User: The target is an EAL domain-containing protein from Oscillatoriales, possibly just one domain of it: MRFYHLDPFLHGTTAIGEWVLQTACTQNKAWQDALQPDLRVAVKFSVRQFQQFNLVQMVTNCLKKTGLSQKYLELEITETTAMQDVDYTTKILRDLQNMGVQIVLDDFGTGYCSLSYLTKFPLNILKIDKSFVSGLTTDPCERAIANAVAMLGRDLNLSVVAEGVETNDVRLRGQRSEKDGG

The starting design is a 64-residue minibinder: REEVRESFREKREELREEYRELVRELIEDSDGNPELIEEIYEDPDFASIEVKFLDDDEPLYFRL

The predicted pose of the binder on its target:
Amino acid sequence: MRFYHLDPFLHGTTAIGEWVLQTACTQNKAWQDALQPDLRVAVKFSVRQFQQFNLVQMVTNCLKKTGLSQKYLELEITETTAMQDVDYTTKILRDLQNMGVQIVLDDFGTGYCSLSYLTKFPLNILKIDKSFVSGLTTDPCERAIANAVAMLGRDLNLSVVAEGVETNDVRLRGQRSEKDGG
Amino acid sequence: REEVRESFREKREELREEYRELVRELIEDSDGNPELIEEIYEDPDFASIEVKFLDDDEPLYFRL
Repeated sequence: MRFYHLDPFLHGTTAIGEWVLQTACTQNKAWQDALQPDLRVAVKFSVRQFQQFNLVQMVTNCLKKTGLSQKYLELEITETTAMQDVDYTTKILRDLQNMGVQIVLDDFGTGYCSLSYLTKFPLNILKIDKSFVSGLTTDPCERAIANAVAMLGRDLNLSVVAEGVETNDVRLRGQRSEKDGG
Repeated sequence: REEVRESFREKREELREEYRELVRELIEDSDGNPELIEEIYEDPDFASIEVKFLDDDEPLYFRL
């Protein structure tokens, strides 16, 4: 806390982001140790939190302090956040992915991310908006789009997850869309 | 599983209280900085946590 009286906005936003990340990792590790060793946690960063000066170091320190293995941490950003500064995003996501954390692009299809940037960003998981799956049984066009996104994910080696429907293993889940009786 | 879900519900209320205390302290230390207040309360992406099970049918989710 040594500098927050000098720049309270920067300190406040950084302190909250760090607390959330630290808390999520700490609690997930505690649950792994006590109950379920393969539990994953996802933390979503705002634009300001994603663009902070020491993001990669903050994540590194958090994983070290908590003992959570990096493969159980997912970091989520929205399409809009990623497109604020594509070159910066690419650099930071590469550093985070090289560390071994999972990178999730959230709310895909609600913004302006072109397919060319999908191939550029180092991603692991693509979350599509629930609206793409709400009409899968009734609208052939929505089904075709969901299937195309699932096939694109396979070709780009991404896991595709529909919001509200999630599996650990299926790159083509938009095609199948069921987890518990779907 | 069910034990994690029960532990999550109990812990969620504890974490929300800790978060509220942190936010209150930071806002006071900033003399009510309007940019900080705006980011905390008006950014819909702020402070989201989601816990996932590997073969889970629905992730545990809360927003602070």

Where does it sit?

Advisor: Its helices cover a helical face of the target that includes Ile16, Trp19 and Trp31, while its first strand pairs with the target's strand from Arg40 to Lys44. Structures and outcomes alike come from computation, not from an assay.

User: Each mutant is compared with its parent, the best binder design so far. Binder Leu15, in helix 1, packs on target Thr23, and Asp45, in helix 2, forms a salt bridge with target Lys44. Would L15S/D45E count as affinity-maturing?

Advisor: No, predicted affinity erodes sharply, and no reliable pose emerges. Serine may give up hydrophobic packing, and the longer glutamate may misplace the charge, but their effects cannot be separated.

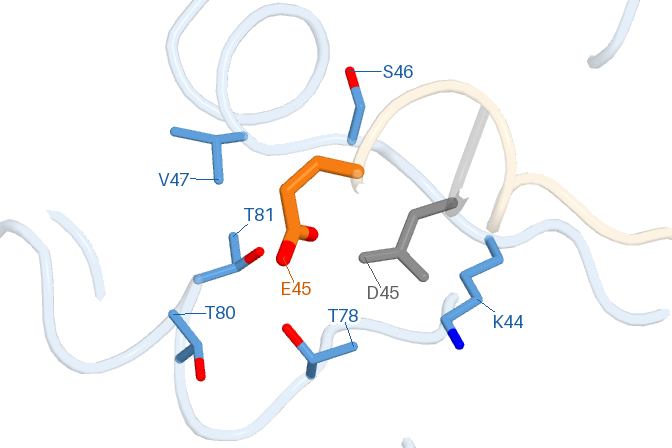
D45E, laid onto the parent's pose near target Lys44 and Ser46, with the old side chain gray, the new one orange and target residues blue. These views use one predicted model apiece and draw its polar contacts as dashes; some don't hold up in repeat predictions, and the text doesn't count them.

User: Binder Val4, in helix 1, rests on target Leu35, while loop residue Asp57 has no steady contact. Does V4Q/D57Y increase binding, decrease it or leave it unchanged?

Advisor: Predicted binding decreases greatly. The binder adopts a different pose, with Gln4 against target Gln36 and Tyr57 grazing target Arg40. Losing a small hydrophobic contact may contribute.

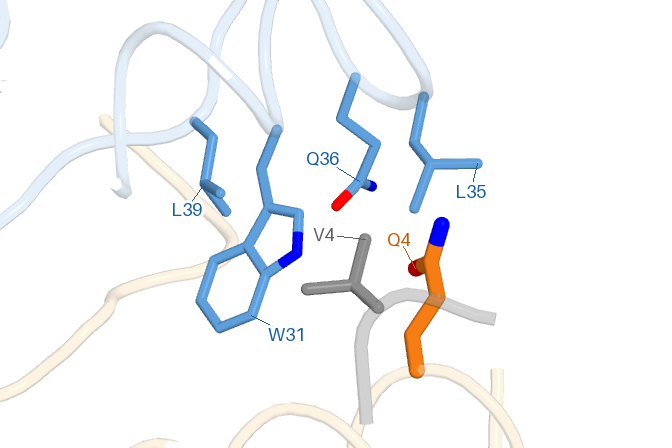
V4Q with target Trp31, Leu35, Gln36 and Leu39.

User: In helix 1, binder Glu3 packs on target Leu35, and Ser7 hydrogen-bonds to target Trp31. Would you expect E3Q/S7P to destabilise the complex?

Advisor: No, predicted stability stays about the same. Gln3 only brushes target Leu35, and Pro7 now packs there. The serine's hydrogen bond seems dispensable, or the new packing offsets it.

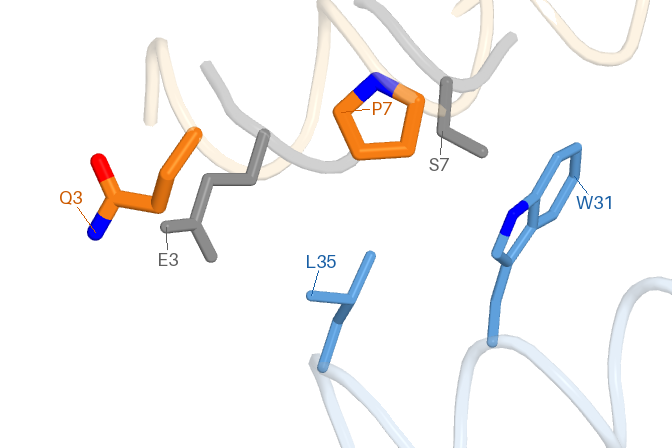
S7P and E3Q with target Trp31 and Leu35.

User: Binder Ser30, in helix 1, touches target Pro8, and Ile49, in strand 1, packs on target Val20 and Ala24. Is S30R/I49M a stronger or weaker binder than the parent?

Advisor: A much weaker one, as modelled, with no dependable pose. Methionine lacks the beta branching that suits a strand, and arginine adds bulk and charge. Either could be responsible.

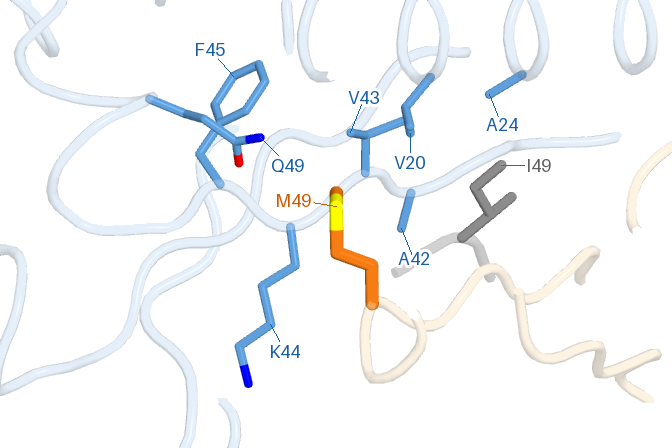
I49M, laid onto the parent's pose near target Val20, Ala24 and Val43.

User: In helix 1, binder Lys11 lies against target Gln27 and Trp31, and Leu22 against target Ile16 and Trp19. How would you characterise K11E/L22I?

Advisor: Unfavourable: predicted binding suffers. Glu11 keeps both neighbours, but Ile22 retains only target Trp19, and packing on target Gly12 and Phe9 is lost elsewhere. Lysine may suit the tryptophan ring better than a carboxylate does, though the isoleucine could also be to blame.

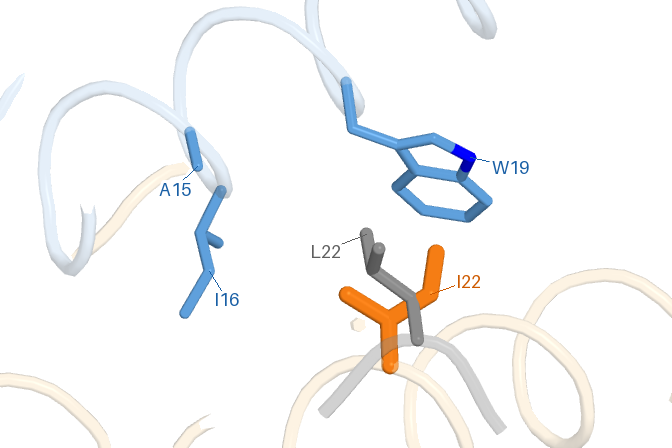
L22I with target Ala15, Ile16 and Trp19.

User: Binder Arg1, at the N-terminus, grazes target Gln36, and Pro44, in helix 2, makes no lasting contact. Would R1S/P44A mature affinity?

Advisor: Yes, predicted affinity rises, and this becomes the parent. Ser1 still grazes target Gln36, and Ala44 just reaches target Ile16. The pose shifts and sheds some hydrophobic contacts, but binder Glu42 gains a salt bridge to target Arg48, and binder Asp43 packs on target Thr13 and hydrogen-bonds to Ser46. Removing proline may let helix 2 settle differently.

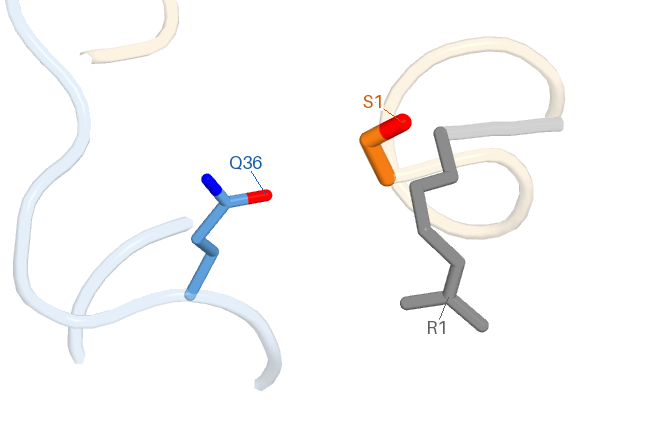
R1S with target Gln36.

User: Binder Tyr19, in helix 1, packs on target Ile16 and Trp19, while Pro59, in strand 2, skims target Glu163. How would you classify binding for Y19F/P59S?

Advisor: Increased, in the prediction, so both substitutions carry forward. Phe19 keeps the same neighbours, and Ser59 hydrogen-bonds to the backbone of target Arg171. As the pose shifts, binder Arg12 gains a salt bridge to target Asp169. Serine has the backbone NH that proline lacks, which plausibly helps strand pairing, while phenylalanine may suit the nonpolar patch. Neither is tested alone.

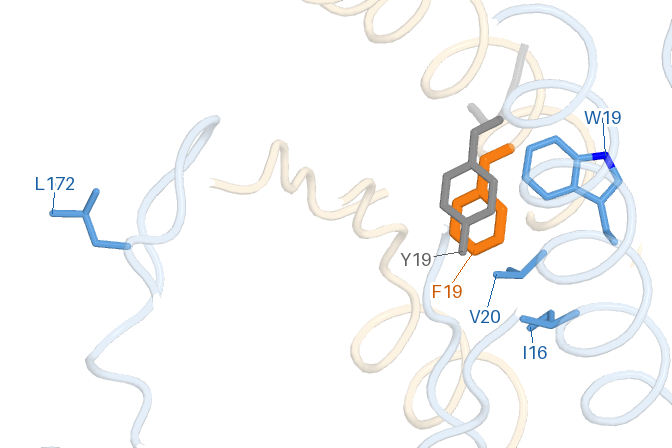
Y19F with target Ile16, Trp19, Val20 and Leu172.

User: Binder Arg12, in helix 1, has that salt bridge. Tyr61, in strand 2, hydrogen-bonds to target Glu166, packs on Arg171 and pairs with the Asp169 backbone. Would R12F/Y61F destabilise the complex?

Advisor: No, the complex is predicted to be stabilised, making this the parent. Phe12 trades the salt bridge for packing on target Trp31, and Phe61 loses target Glu166 but keeps the rest. Binder Phe8 gains target Leu39, while binder Glu3 and Val4 lose their contacts. Aromatic packing around the tryptophan may outweigh those losses.

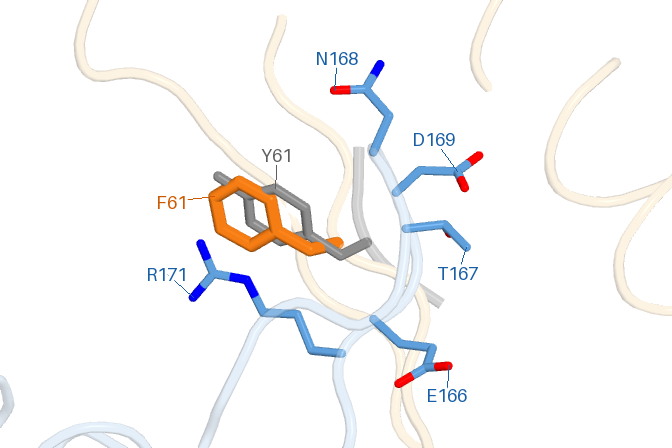
Y61F with target Glu166, Asp169 and Arg171.

User: Binder Lys11 still lies on target Gln27 and Trp31, and Leu36, in helix 2, brushes target Phe9. Is K11F/L36E stronger or weaker?

Advisor: Weaker, by prediction. Phe11 keeps both neighbours and Glu36 grazes target Gly12. Despite some new packing elsewhere, binder Val51 loses target Trp31 and binder Asp43 loses target Ile16. Another ring may crowd the tryptophan.

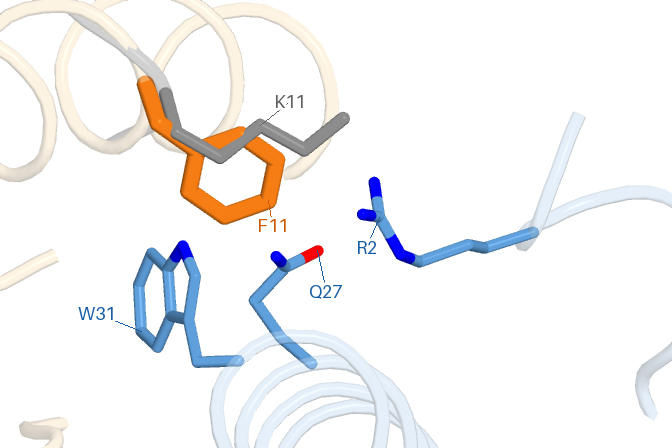
K11F with target Gln27 and Trp31.

User: Neither binder Glu3 nor loop residue Asn33 contacts the target steadily in this parent. What is the effect of E3A/N33D?

Advisor: Neutral: predicted binding is essentially unaltered. Both new residues also lack steady contacts, which probably explains the tolerance.

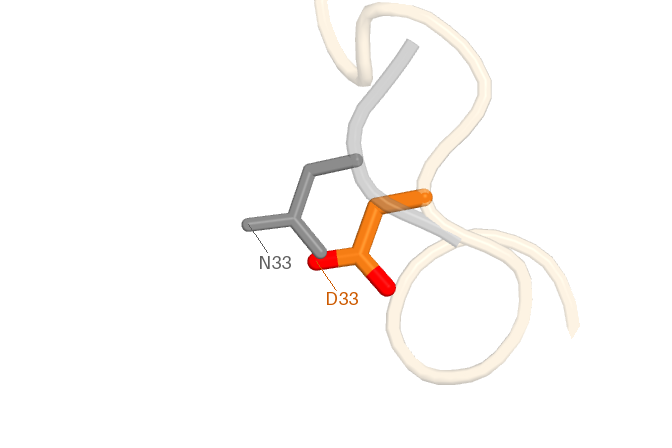
N33D, with no target residue close enough to draw.

User: In helix 1, binder Leu22 packs on target Trp19, and Leu26 on target Ala15 and Ile16. Would L22M/L26F be affinity-maturing?

Advisor: No, predicted affinity drops steeply. Phe26 keeps its neighbours, Met22 adds target Ile16, and binder Phe19 adds target Val20, so the contacts do not explain the loss. The new shapes may strain the fit.

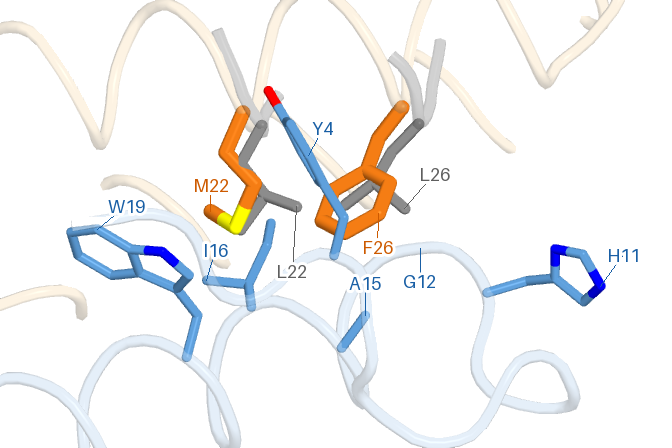
L26F and L22M with target Ala15, Ile16 and Trp19.

User: Binder Glu18, in helix 1, only skims target Trp19, as Leu36 does target Phe9. Is binding increased, decreased or unchanged with E18R/L36E?

Advisor: About unchanged, as computed. Arg18 still skims target Trp19, and Glu36 brushes target His11. Binder Lys52 gains a salt bridge to target Glu76 without evident benefit. Both substituted positions seem peripheral enough to accept a different charge.

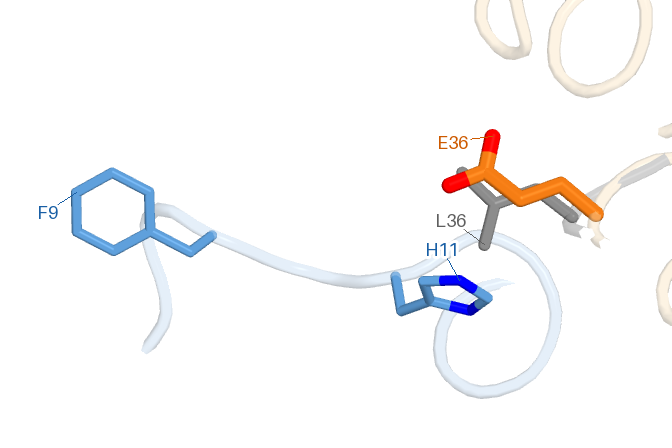
L36E with target Phe9 and His11.

User: Would you expect N33D/L36E, at that same free loop position and lightly touching leucine, to destabilise the complex?

Advisor: No, predicted stability holds about level. Asp33 remains uninvolved, and Glu36 grazes target Gly12. With L36E tolerated in two pairings, K11F is the likelier cause of the earlier K11F/L36E decline.

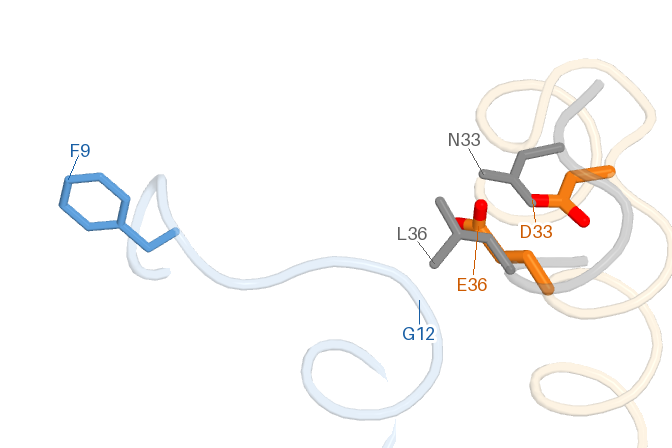
L36E and N33D with target Phe9 and Gly12.

User: Binder Arg9, in helix 1, brushes target Asp169 and Val170. Phe61 pairs with the target's Asp169 backbone and packs on Arg171. Is R9K/F61Y stronger or weaker?

Advisor: Neither; it is predicted to bind about equivalently. Both residues keep their contacts. The hydroxyl at binder position 61 appears to matter little, suggesting that R12F drove the earlier R12F/Y61F gain.

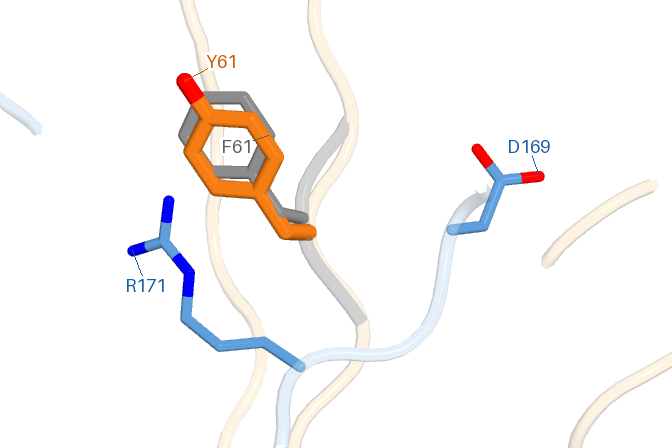
F61Y with target Asp169 and Arg171.

User: Binder Glu42, in helix 2, forms a salt bridge with target Arg48, and Val51, in strand 1, packs on target Trp31 and Leu39. How would you characterise E42W/V51T?

Advisor: Strongly unfavourable for predicted binding. Trp42 has no steady contact, so the salt bridge is gone. Thr51 keeps its neighbours but brings a hydroxyl into a hydrophobic spot. Either change could be costly.

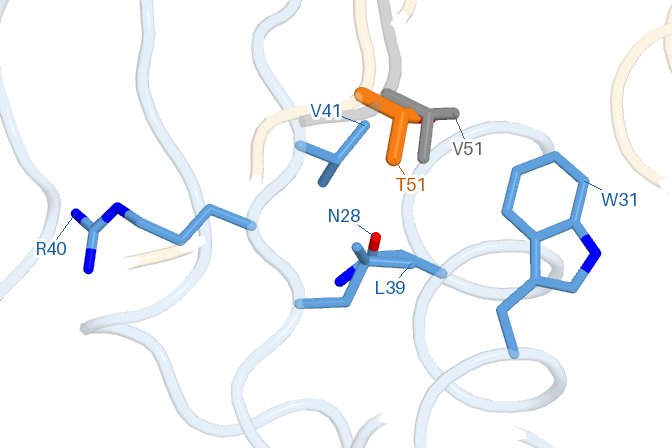
V51T with target Asn28, Trp31 and Leu39.

User: Which design comes out best overall?

Advisor: The one carrying R1S/R12F/Y19F/P44A/P59S/Y61F, which has a confidently modelled interface and is predicted to bind far better than the start: SEEVRESFREKFEELREEFRELVRELIEDSDGNPELIEEIYEDADFASIEVKFLDDDESLFFRL

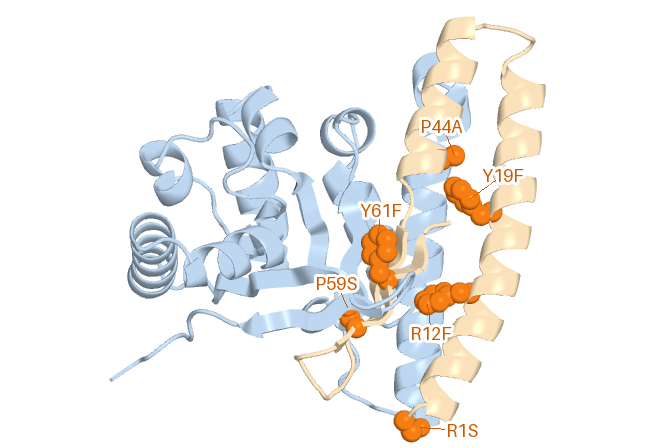
The final complex, with the target pale blue, the binder pale orange and side chains that differ from the start as orange spheres.

User: What does this target want from a binder?

Advisor: The predictions favour hydrophobic cover for two tryptophans. Binder Phe8, Phe12, Val51 and the chain of Lys11 surround target Trp31, while binder Phe19, Leu22 and Leu26 cover the patch around target Ile16 and Trp19. Binder Leu15 and Ile49 add packing on target Thr23 and Ala24.

They also favour backbone pairing along two target strands. Binder Glu50 and Lys52 pair with target Ala42 and Arg40, and binder Asp57, Ser59 and Phe61 with target Arg173, Arg171 and Asp169. Position 59 appears to want a free backbone NH, and 61 accepts phenylalanine or tyrosine. Complementary charges complete the interface: binder Glu42 and Asp43 meet target Arg48, binder Glu50 meets target Lys127 and Arg173, and binder Lys52 meets target Glu74.

Since substitutions come in pairs, individual blame is uncertain. Still, the predictions argue against replacing binder Lys11 with an acid or a ring, reshaping Leu22, Leu26 or Ile49, making positions 15 or 51 polar, or removing the acid at 42. Peripheral binder positions 3, 9, 18, 33 and 36 tolerate the changes tried, with no predicted gain.